The target was a MarR family transcriptional regulator from Thermoprotei, possibly a single domain of it.

Target sequence: MGDRRKQYPDLSDEEYKVLTYFMSNVSVGEILAVRELESIMGLKEPRRIIESLIEKGYIERGSGCYNLSRKKFPRS

Starting nanobody, numbered sequentially along the chain: QVQLQESGGGLVQAGGSLRLSCAVSGITQSDVDVYWYRQAPGKQRELVAIIEEPTEEIYADSAKGRFTISRDNTKNTVYLQMDNLKPEDTAVYYCNALDVYGPYWGQGTQVTVSS

The predicted pose of the binder on its target:
């Protein structure tokens, strides 16, 4: 994943890890996402990292879920 | 064109084993991250295991000690070996591959574990 990492120089390593989680599975319920990021990906305070990605426009908040931004990652 | 094909699902008694396969075409699977997810009826799709480039393996708590993700580069295939299966492992299992162009999904394979 080294080459993809370089495409996001504005992201911390933790932010990049969260972004790739959502790149793989575009829409995830809030509770499940926080649990998986914390317990599987080993991230502390995953909600804070998700909010940073929302502020930067990579993630969008849905109804009870988080979504990969369709503006930054449009479907072909 | 990238395609992923899961296979190896089926009906198995609790305590049994299955090996799921994710056959990849159109890309070299060792160049990308491959994820296994599962989805039980009425539940959200949940992460089971990840194999990252080159060989880093990451597991959900529900999978640790029972499931093993691996690559076979000669067959361009990723496996999920599932041991000591429990009824709560019943689900459709999906693989996806994540490269710079985004995720590619397989169609899923059903795993049913009877007590």
């Amino acid at each position: 994943m080294g080459d993809r990492r370089k495409q996001y120089p504005d992201l911390s390593d933790e932010e990049y890890k969260v972004l790739t989680y959502f790149m793989s599975n575009v829409s995830v319920g809030e509770i499940l996402a926080v649990r998986e990021l914390e317990s599987i990906m080993g991230l502390k305070e995953p909600r804070r990292i998700i909010e940073s990605l929302i502020e930067k426009g990579y993630i969008e908040r849905g109804s009870g879920c988080y979504n990969l931004s369709r503006k930054k990652f449009p479907r072909s | 064109q990238v395609q992923l094909q899961e296979s190896g699902g089926g009906l198995v008694q609790a305590g049994g084993s299955l090996r799921l396969s994710c056959a990849v075409s159109g890309i070299t699977q060792s160049d990308v991250d491959v994820y296994w997810y599962r989805q039980a009826p009425g539940k959200q799709r949940e992460l089971v295991a990840i194999i990252e480039e080159p060989t880093e393996e990451i597991y959900a708590d529900s999978a640790k000690g029972r499931f093993t993700i691996s690559r076979d580069n000669t067959k361009n295939t990723v496996y999920l070996q599932m041991d000591n299966l429990k009824p709560e492992d019943t689900a459709v299992y999906y693989c996806n591959a994540l490269d710079v162009y985004g995720p590619y999904w397989g169609q899923g394979t059903q795993v049913t574990v009877s007590s």

All structures and effects described here are computed predictions, and none has been checked by experiment.

## Trial 1: CDR3

L98M+D99L was predicted to diminish binding sharply. The binder's L98 had rested against target R4, T20, M23 and S24, while D99 only grazed R4. The variant could not be docked with confidence, so its contacts were unknown. A more flexible methionine, or the loss of a negative charge near an arginine, could have been responsible. The starting nanobody remained the working design.

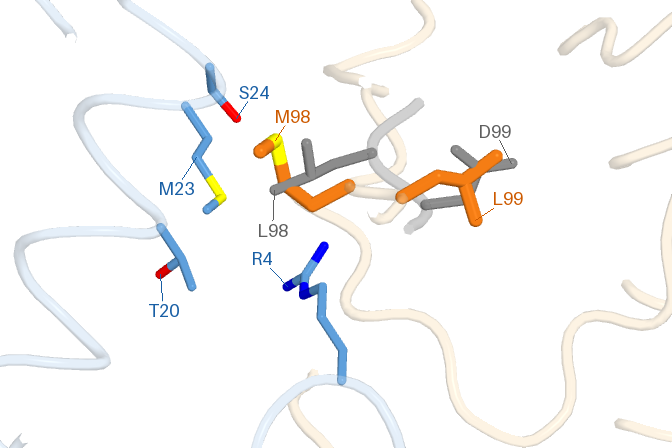
L98M+D99L near target R4, T20, M23 and S24, with old side chains in gray, new ones in orange and target residues in blue. Only one of the repeated predictions is pictured each time, with dashes for its possible hydrogen bonds; the text follows the consensus of the predictions, so the two can differ.

## Trial 2: CDR2 and CDR3

I50T+L98A+V100T+Y101R was expected to hurt greatly and was discarded. In CDR2, I50 had packed against target M41. In CDR3, L98 and V100 had both leaned on target R4, and Y101 had no lasting contact. Three nonpolar contact residues became smaller or more polar at once, which may explain why no reliable binding mode emerged.

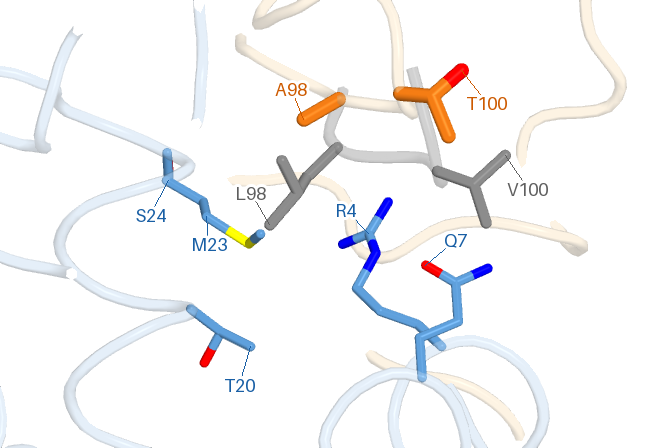
L98A and V100T, overlaid on the earlier pose, with target R4, Q7, T20, M23 and S24.

## Trial 3: CDR1 and CDR3

Q29V+V100N was predicted to boost binding and became the working design. Valine at CDR3 position 100 had simply packed against target R4. Asparagine kept that packing and added a hydrogen bond to the R4 backbone, as its polar amide is well suited to do. CDR1 position 29 made no consistent contact in either form, so V100N was the likelier contributor, although it was not tested alone.

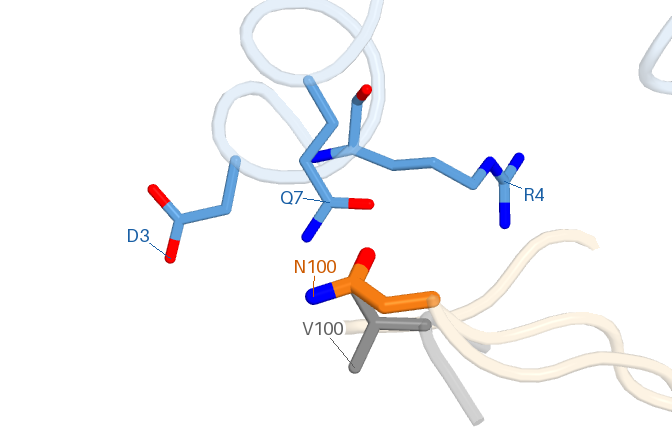
V100N beside target D3, R4 and Q7.

## Trial 4: CDR2 and CDR3

For I50G+E53N+L98W+P103V, the predicted effect was strongly negative, and the working design stood. The binder's I50 had contacted target M41, E53 had touched M1, and L98 and P103 had both lain against S24. No dependable pose was found for the variant. Glycine may have left a gap, tryptophan may have crowded the target helix, and losing proline may have loosened CDR3.

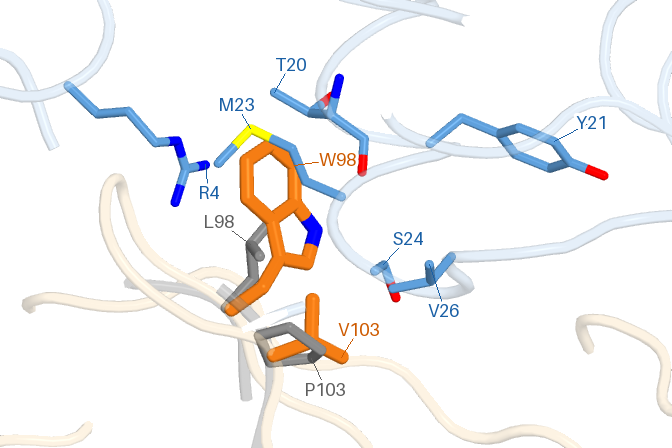
L98W and P103V, superimposed on the earlier pose, with target R4, T20, Y21, M23, S24 and V26.

## Trial 5: CDR1 and CDR3

Y35S+L98F was predicted to bind far more weakly and was dropped. Y35 in CDR1 and L98 in CDR3 had both packed against target S24. The mutations removed an aromatic ring from one position and added one at the other. The model could no longer place the binder reliably, suggesting that bulk could not simply be traded between these sites.

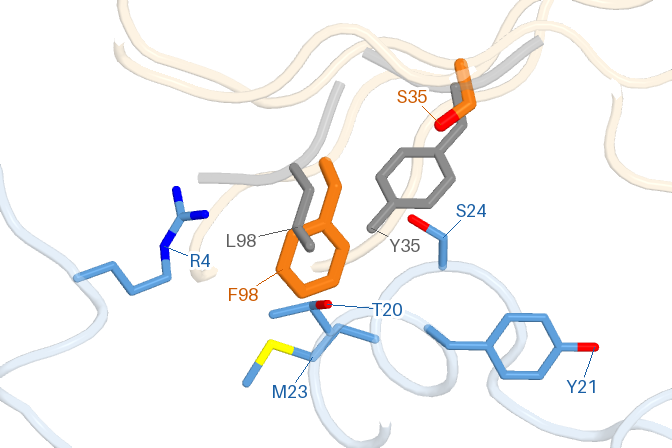
Y35S+L98F with target R4, T20, Y21, M23 and S24.

## Trial 6: CDR1 and CDR3

Y35I+D99L was expected to hurt badly and was not kept. The binder's Y35 had covered target S24, and the D99 backbone had hydrogen-bonded to target R4. The variant's placement was uncertain. Isoleucine lacks tyrosine's reach and hydroxyl, while leucine could retain a backbone bond but might change the loop's shape. D99L had now appeared in two large predicted losses, each time with another mutation.

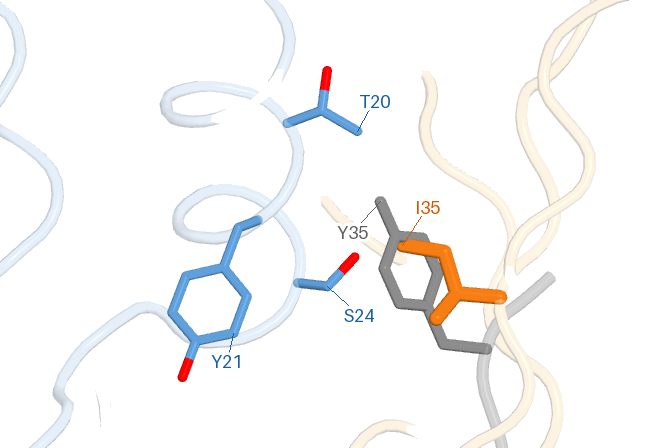
Y35I near target T20, Y21 and S24.

## Trial 7: CDR2 and CDR3

With P54D+G102L, the nanobody was predicted to bind more tightly, and this became the working design. CDR2 position 54 had no regular contact before or after, and the new L102 only brushed target P74. The larger changes were elsewhere in CDR3: Y101 now packed against target M23 and F73, and N100 gained a hydrogen bond from its backbone to R4, while L98 lost its packing there. Replacing a flexible glycine may have settled the loop with its tyrosine on a hydrophobic patch, though P54D could also have contributed.

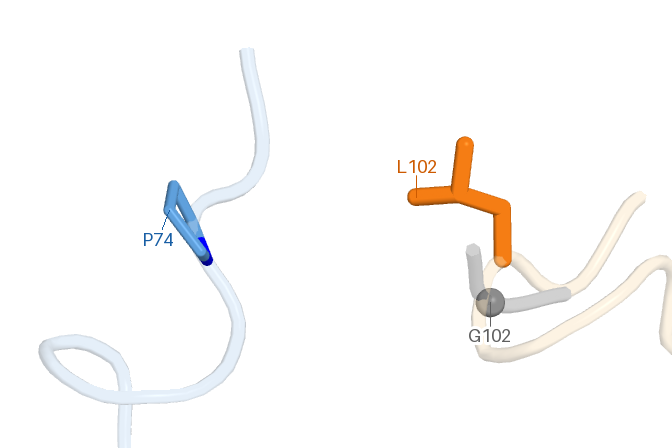
G102L next to target P74.

## Trial 8: All three loops

D31Y+I50L+E56D+N96L was predicted to diminish binding severely and was set aside. The binder's D31, I50 and E56 had made only marginal contacts, with target M1, I40/M41 and K17 respectively. N96 in CDR3, however, had hydrogen-bonded to both the side chain and the backbone of target S24. Leucine cannot replace those bonds, making N96L a plausible reason that no trustworthy pose remained.

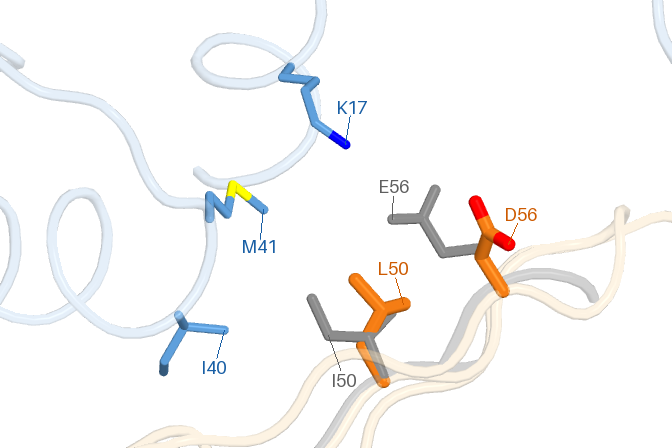
I50L and E56D, placed on the earlier pose, with target K17, I40 and M41.

## Trial 9: CDR3

The predicted effect of L98V+P103G was markedly negative, so the working design was retained. The binder's L98 had packed against target T20, M23 and S24, and P103 against S24. The variant had no convincing docked arrangement. Valine shortened one contact residue, while glycine removed the other's side chain and freed the backbone. This trial alone could not separate the two effects.

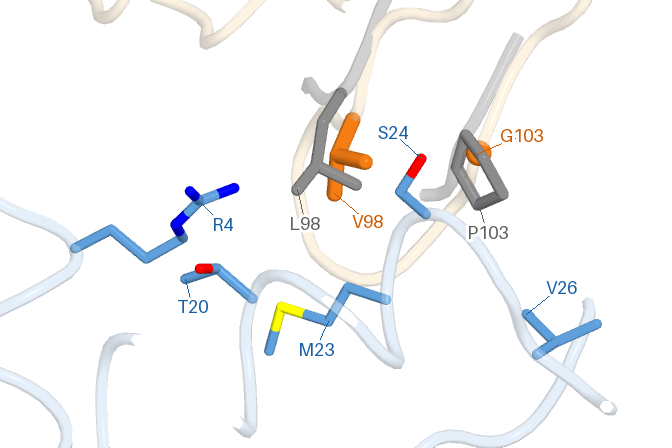
L98V+P103G with target R4, T20, M23, S24 and V26.

## Trial 10: CDR1 and CDR2

D31S+E56I was predicted to leave binding about the same and was not adopted. The binder's D31 had skimmed target M1, and E56 had skimmed K17. Neither replacement held a contact. These two peripheral acidic residues apparently contributed little in this design.

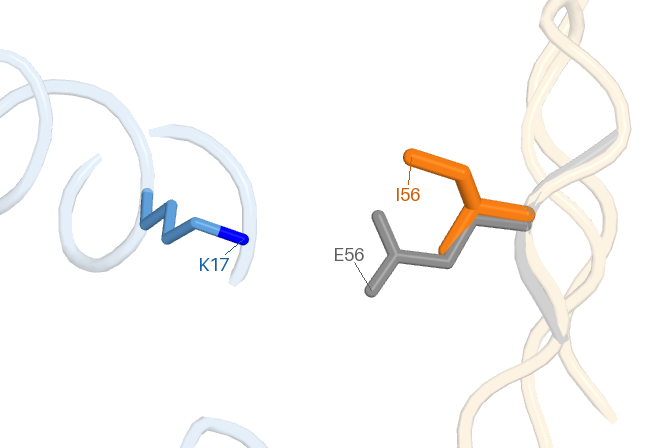
E56I near target K17.

## Trial 11: CDR3

N96A+Y101E was expected to hurt substantially and went no further. The binder's N96 had hydrogen-bonded to target S24, while Y101 had packed against M23, F73 and P74 and bonded to the P74 backbone. No pose could be assigned with confidence. Alanine has no polar side chain, and charged glutamate is a poor match for a hydrophobic patch, so either mutation could have been costly.

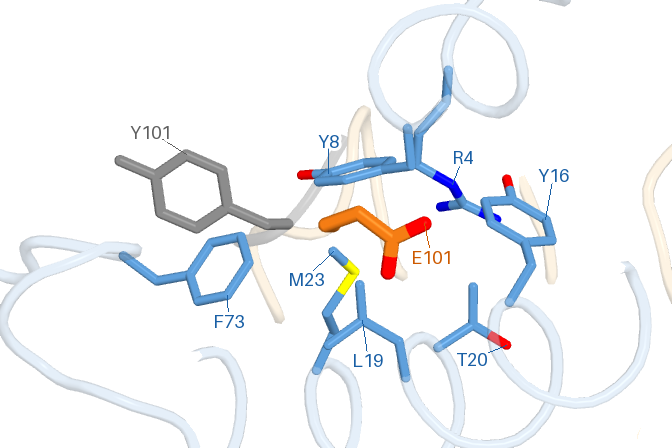
Y101E, overlaid on the earlier pose, with target R4, Y8, Y16, L19, T20, M23 and F73.

## Trial 12: CDR2

For E53L+I58V, the predicted effect was neutral, and the working design stayed as it was. Binder position 53 lost its faint contact with target M1 and G2. V58 still packed against target I40, suggesting that isoleucine's extra carbon was dispensable.

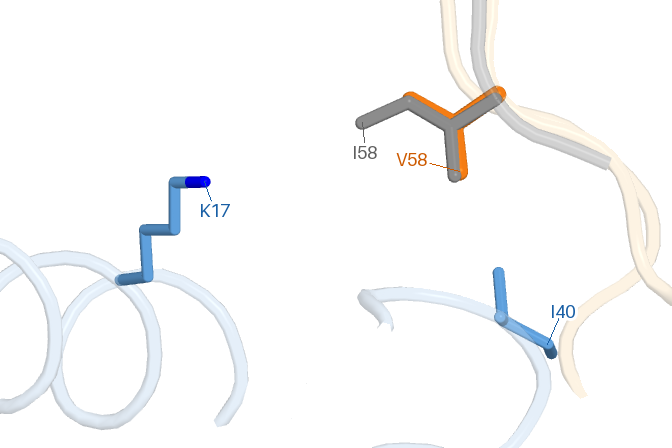
I58V with target K17 and I40.

## Trial 13: CDR1 and CDR3

Y35R+Y101F was predicted to bind much more weakly and was rejected. The variant lacked a reliable pose. Arginine put a flexible, charged side chain where the binder's Y35 had met target S24. Phenylalanine kept a ring for target M23 and F73 but lacked the hydroxyl that probably bonded to the P74 backbone. All three replacements of Y35 had now accompanied large predicted losses, though none was made alone.

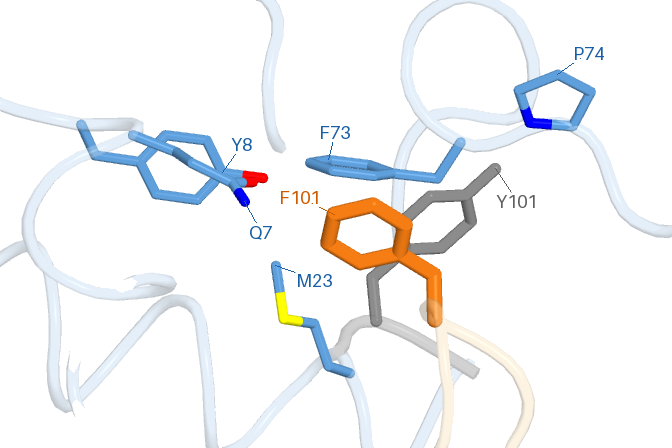
Y101F among target Q7, Y8, M23, F73 and P74.

## Trial 14: CDR2 and CDR3

E52Y+E53D+I58G+L98V was expected to help and was carried forward as the working design. Binder position 52 exchanged a salt bridge with target K17 for light contact with T20 and M41, and position 53 still grazed M1 and G2. G58 scarcely reached target I40, but the binder's I50 now packed there, and framework D61 gained hydrogen bonds to target S39. Removing bulk at position 58 may have let this side sit closer, though no single mutation could be credited.

V98 kept contact with target M23 and S24 but lost T20. Since valine was tolerated here, P103G became the stronger suspect in trial 9, allowing for the different surrounding residues.

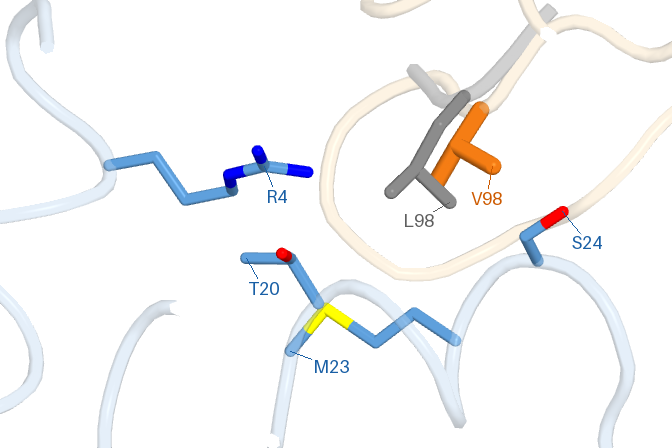
L98V with target R4, T20, M23 and S24.

## Trial 15: CDR2 and CDR3

I50F+Y52P+D53T+N96L was predicted to diminish binding greatly and was abandoned. The binder's I50 had packed against target I40, while Y52 and D53 had made only light contacts. The model found no credible placement for the variant. N96L again removed the amide that bonded to target S24, and a larger ring at position 50 or a proline at 52 may also have distorted the fit.

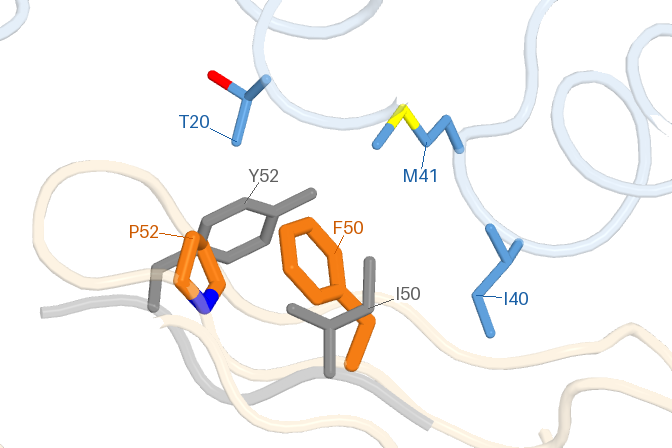
I50F and Y52P near target T20, I40 and M41.

## Trial 16: CDR2 and CDR3

D53G+G58D+Y59F+P103T had a large negative predicted effect and was not retained. The binder's G53 lost touch with the target, F59 still brushed target S39 and I40, and D58 formed a salt bridge with K17 and packed against I40. Binder Y35 and N100 also gained hydrogen bonds, to target T20 and Y8.

However, T103 made only weak contact with target M23 and S24, and the binder's N96 lost its bond to the S24 backbone. Framework Q44 and R45 lost their contacts with target L32 and N25. The new interactions apparently could not compensate for a poorer fit around S24 and along the framework.

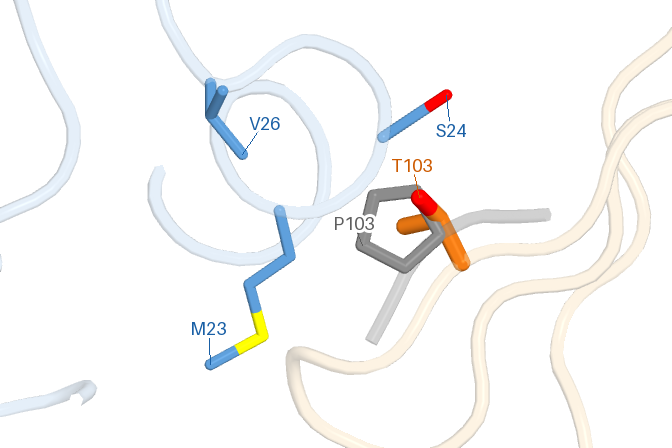
P103T beside target M23, S24 and V26.

## What the predictions favored

The best design came from trial 14 and carried Q29V+E52Y+E53D+P54D+I58G+L98V+V100N+G102L. It was predicted to bind far more tightly than the starting nanobody, with a confidently modelled interface.

Final sequence: QVQLQESGGGLVQAGGSLRLSCAVSGITVSDVDVYWYRQAPGKQRELVAIIYDDTEEGYADSAKGRFTISRDNTKNTVYLQMDNLKPEDTAVYYCNAVDNYLPYWGQGTQVTVSS

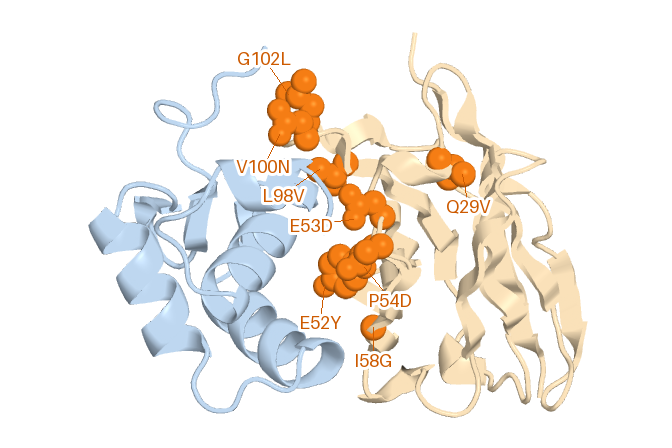
The final complex, with the target in pale blue, the binder in pale orange and side chains that differ from the start as orange spheres.

The predictions favored a binder that enclosed target S24. This took an amide at position 96 and framework Y37 for hydrogen bonds, with Y35, P103 and a compact branched side chain at 98 for packing. Nearby, the binder's Y101 covered target M23, F73 and P74, while N100 and D33 engaged R4.

On the other flank, the models favored aliphatic L47 and I50 against target I40, little bulk at binder position 58, and polar framework residues D61 and K64 at target S39 and R45 at N25. Binder positions 31, 53 and 56 tolerated change. A salt bridge to target K17, supplied by E56 in the final model, did not by itself signal an improvement.

The changes to avoid were replacements of the binder's Y35, I50, N96, D99, Y101 or P103, and an aromatic ring at 98. Each appeared only in variants predicted to bind far more weakly, but always alongside other mutations, so their individual costs remained uncertain.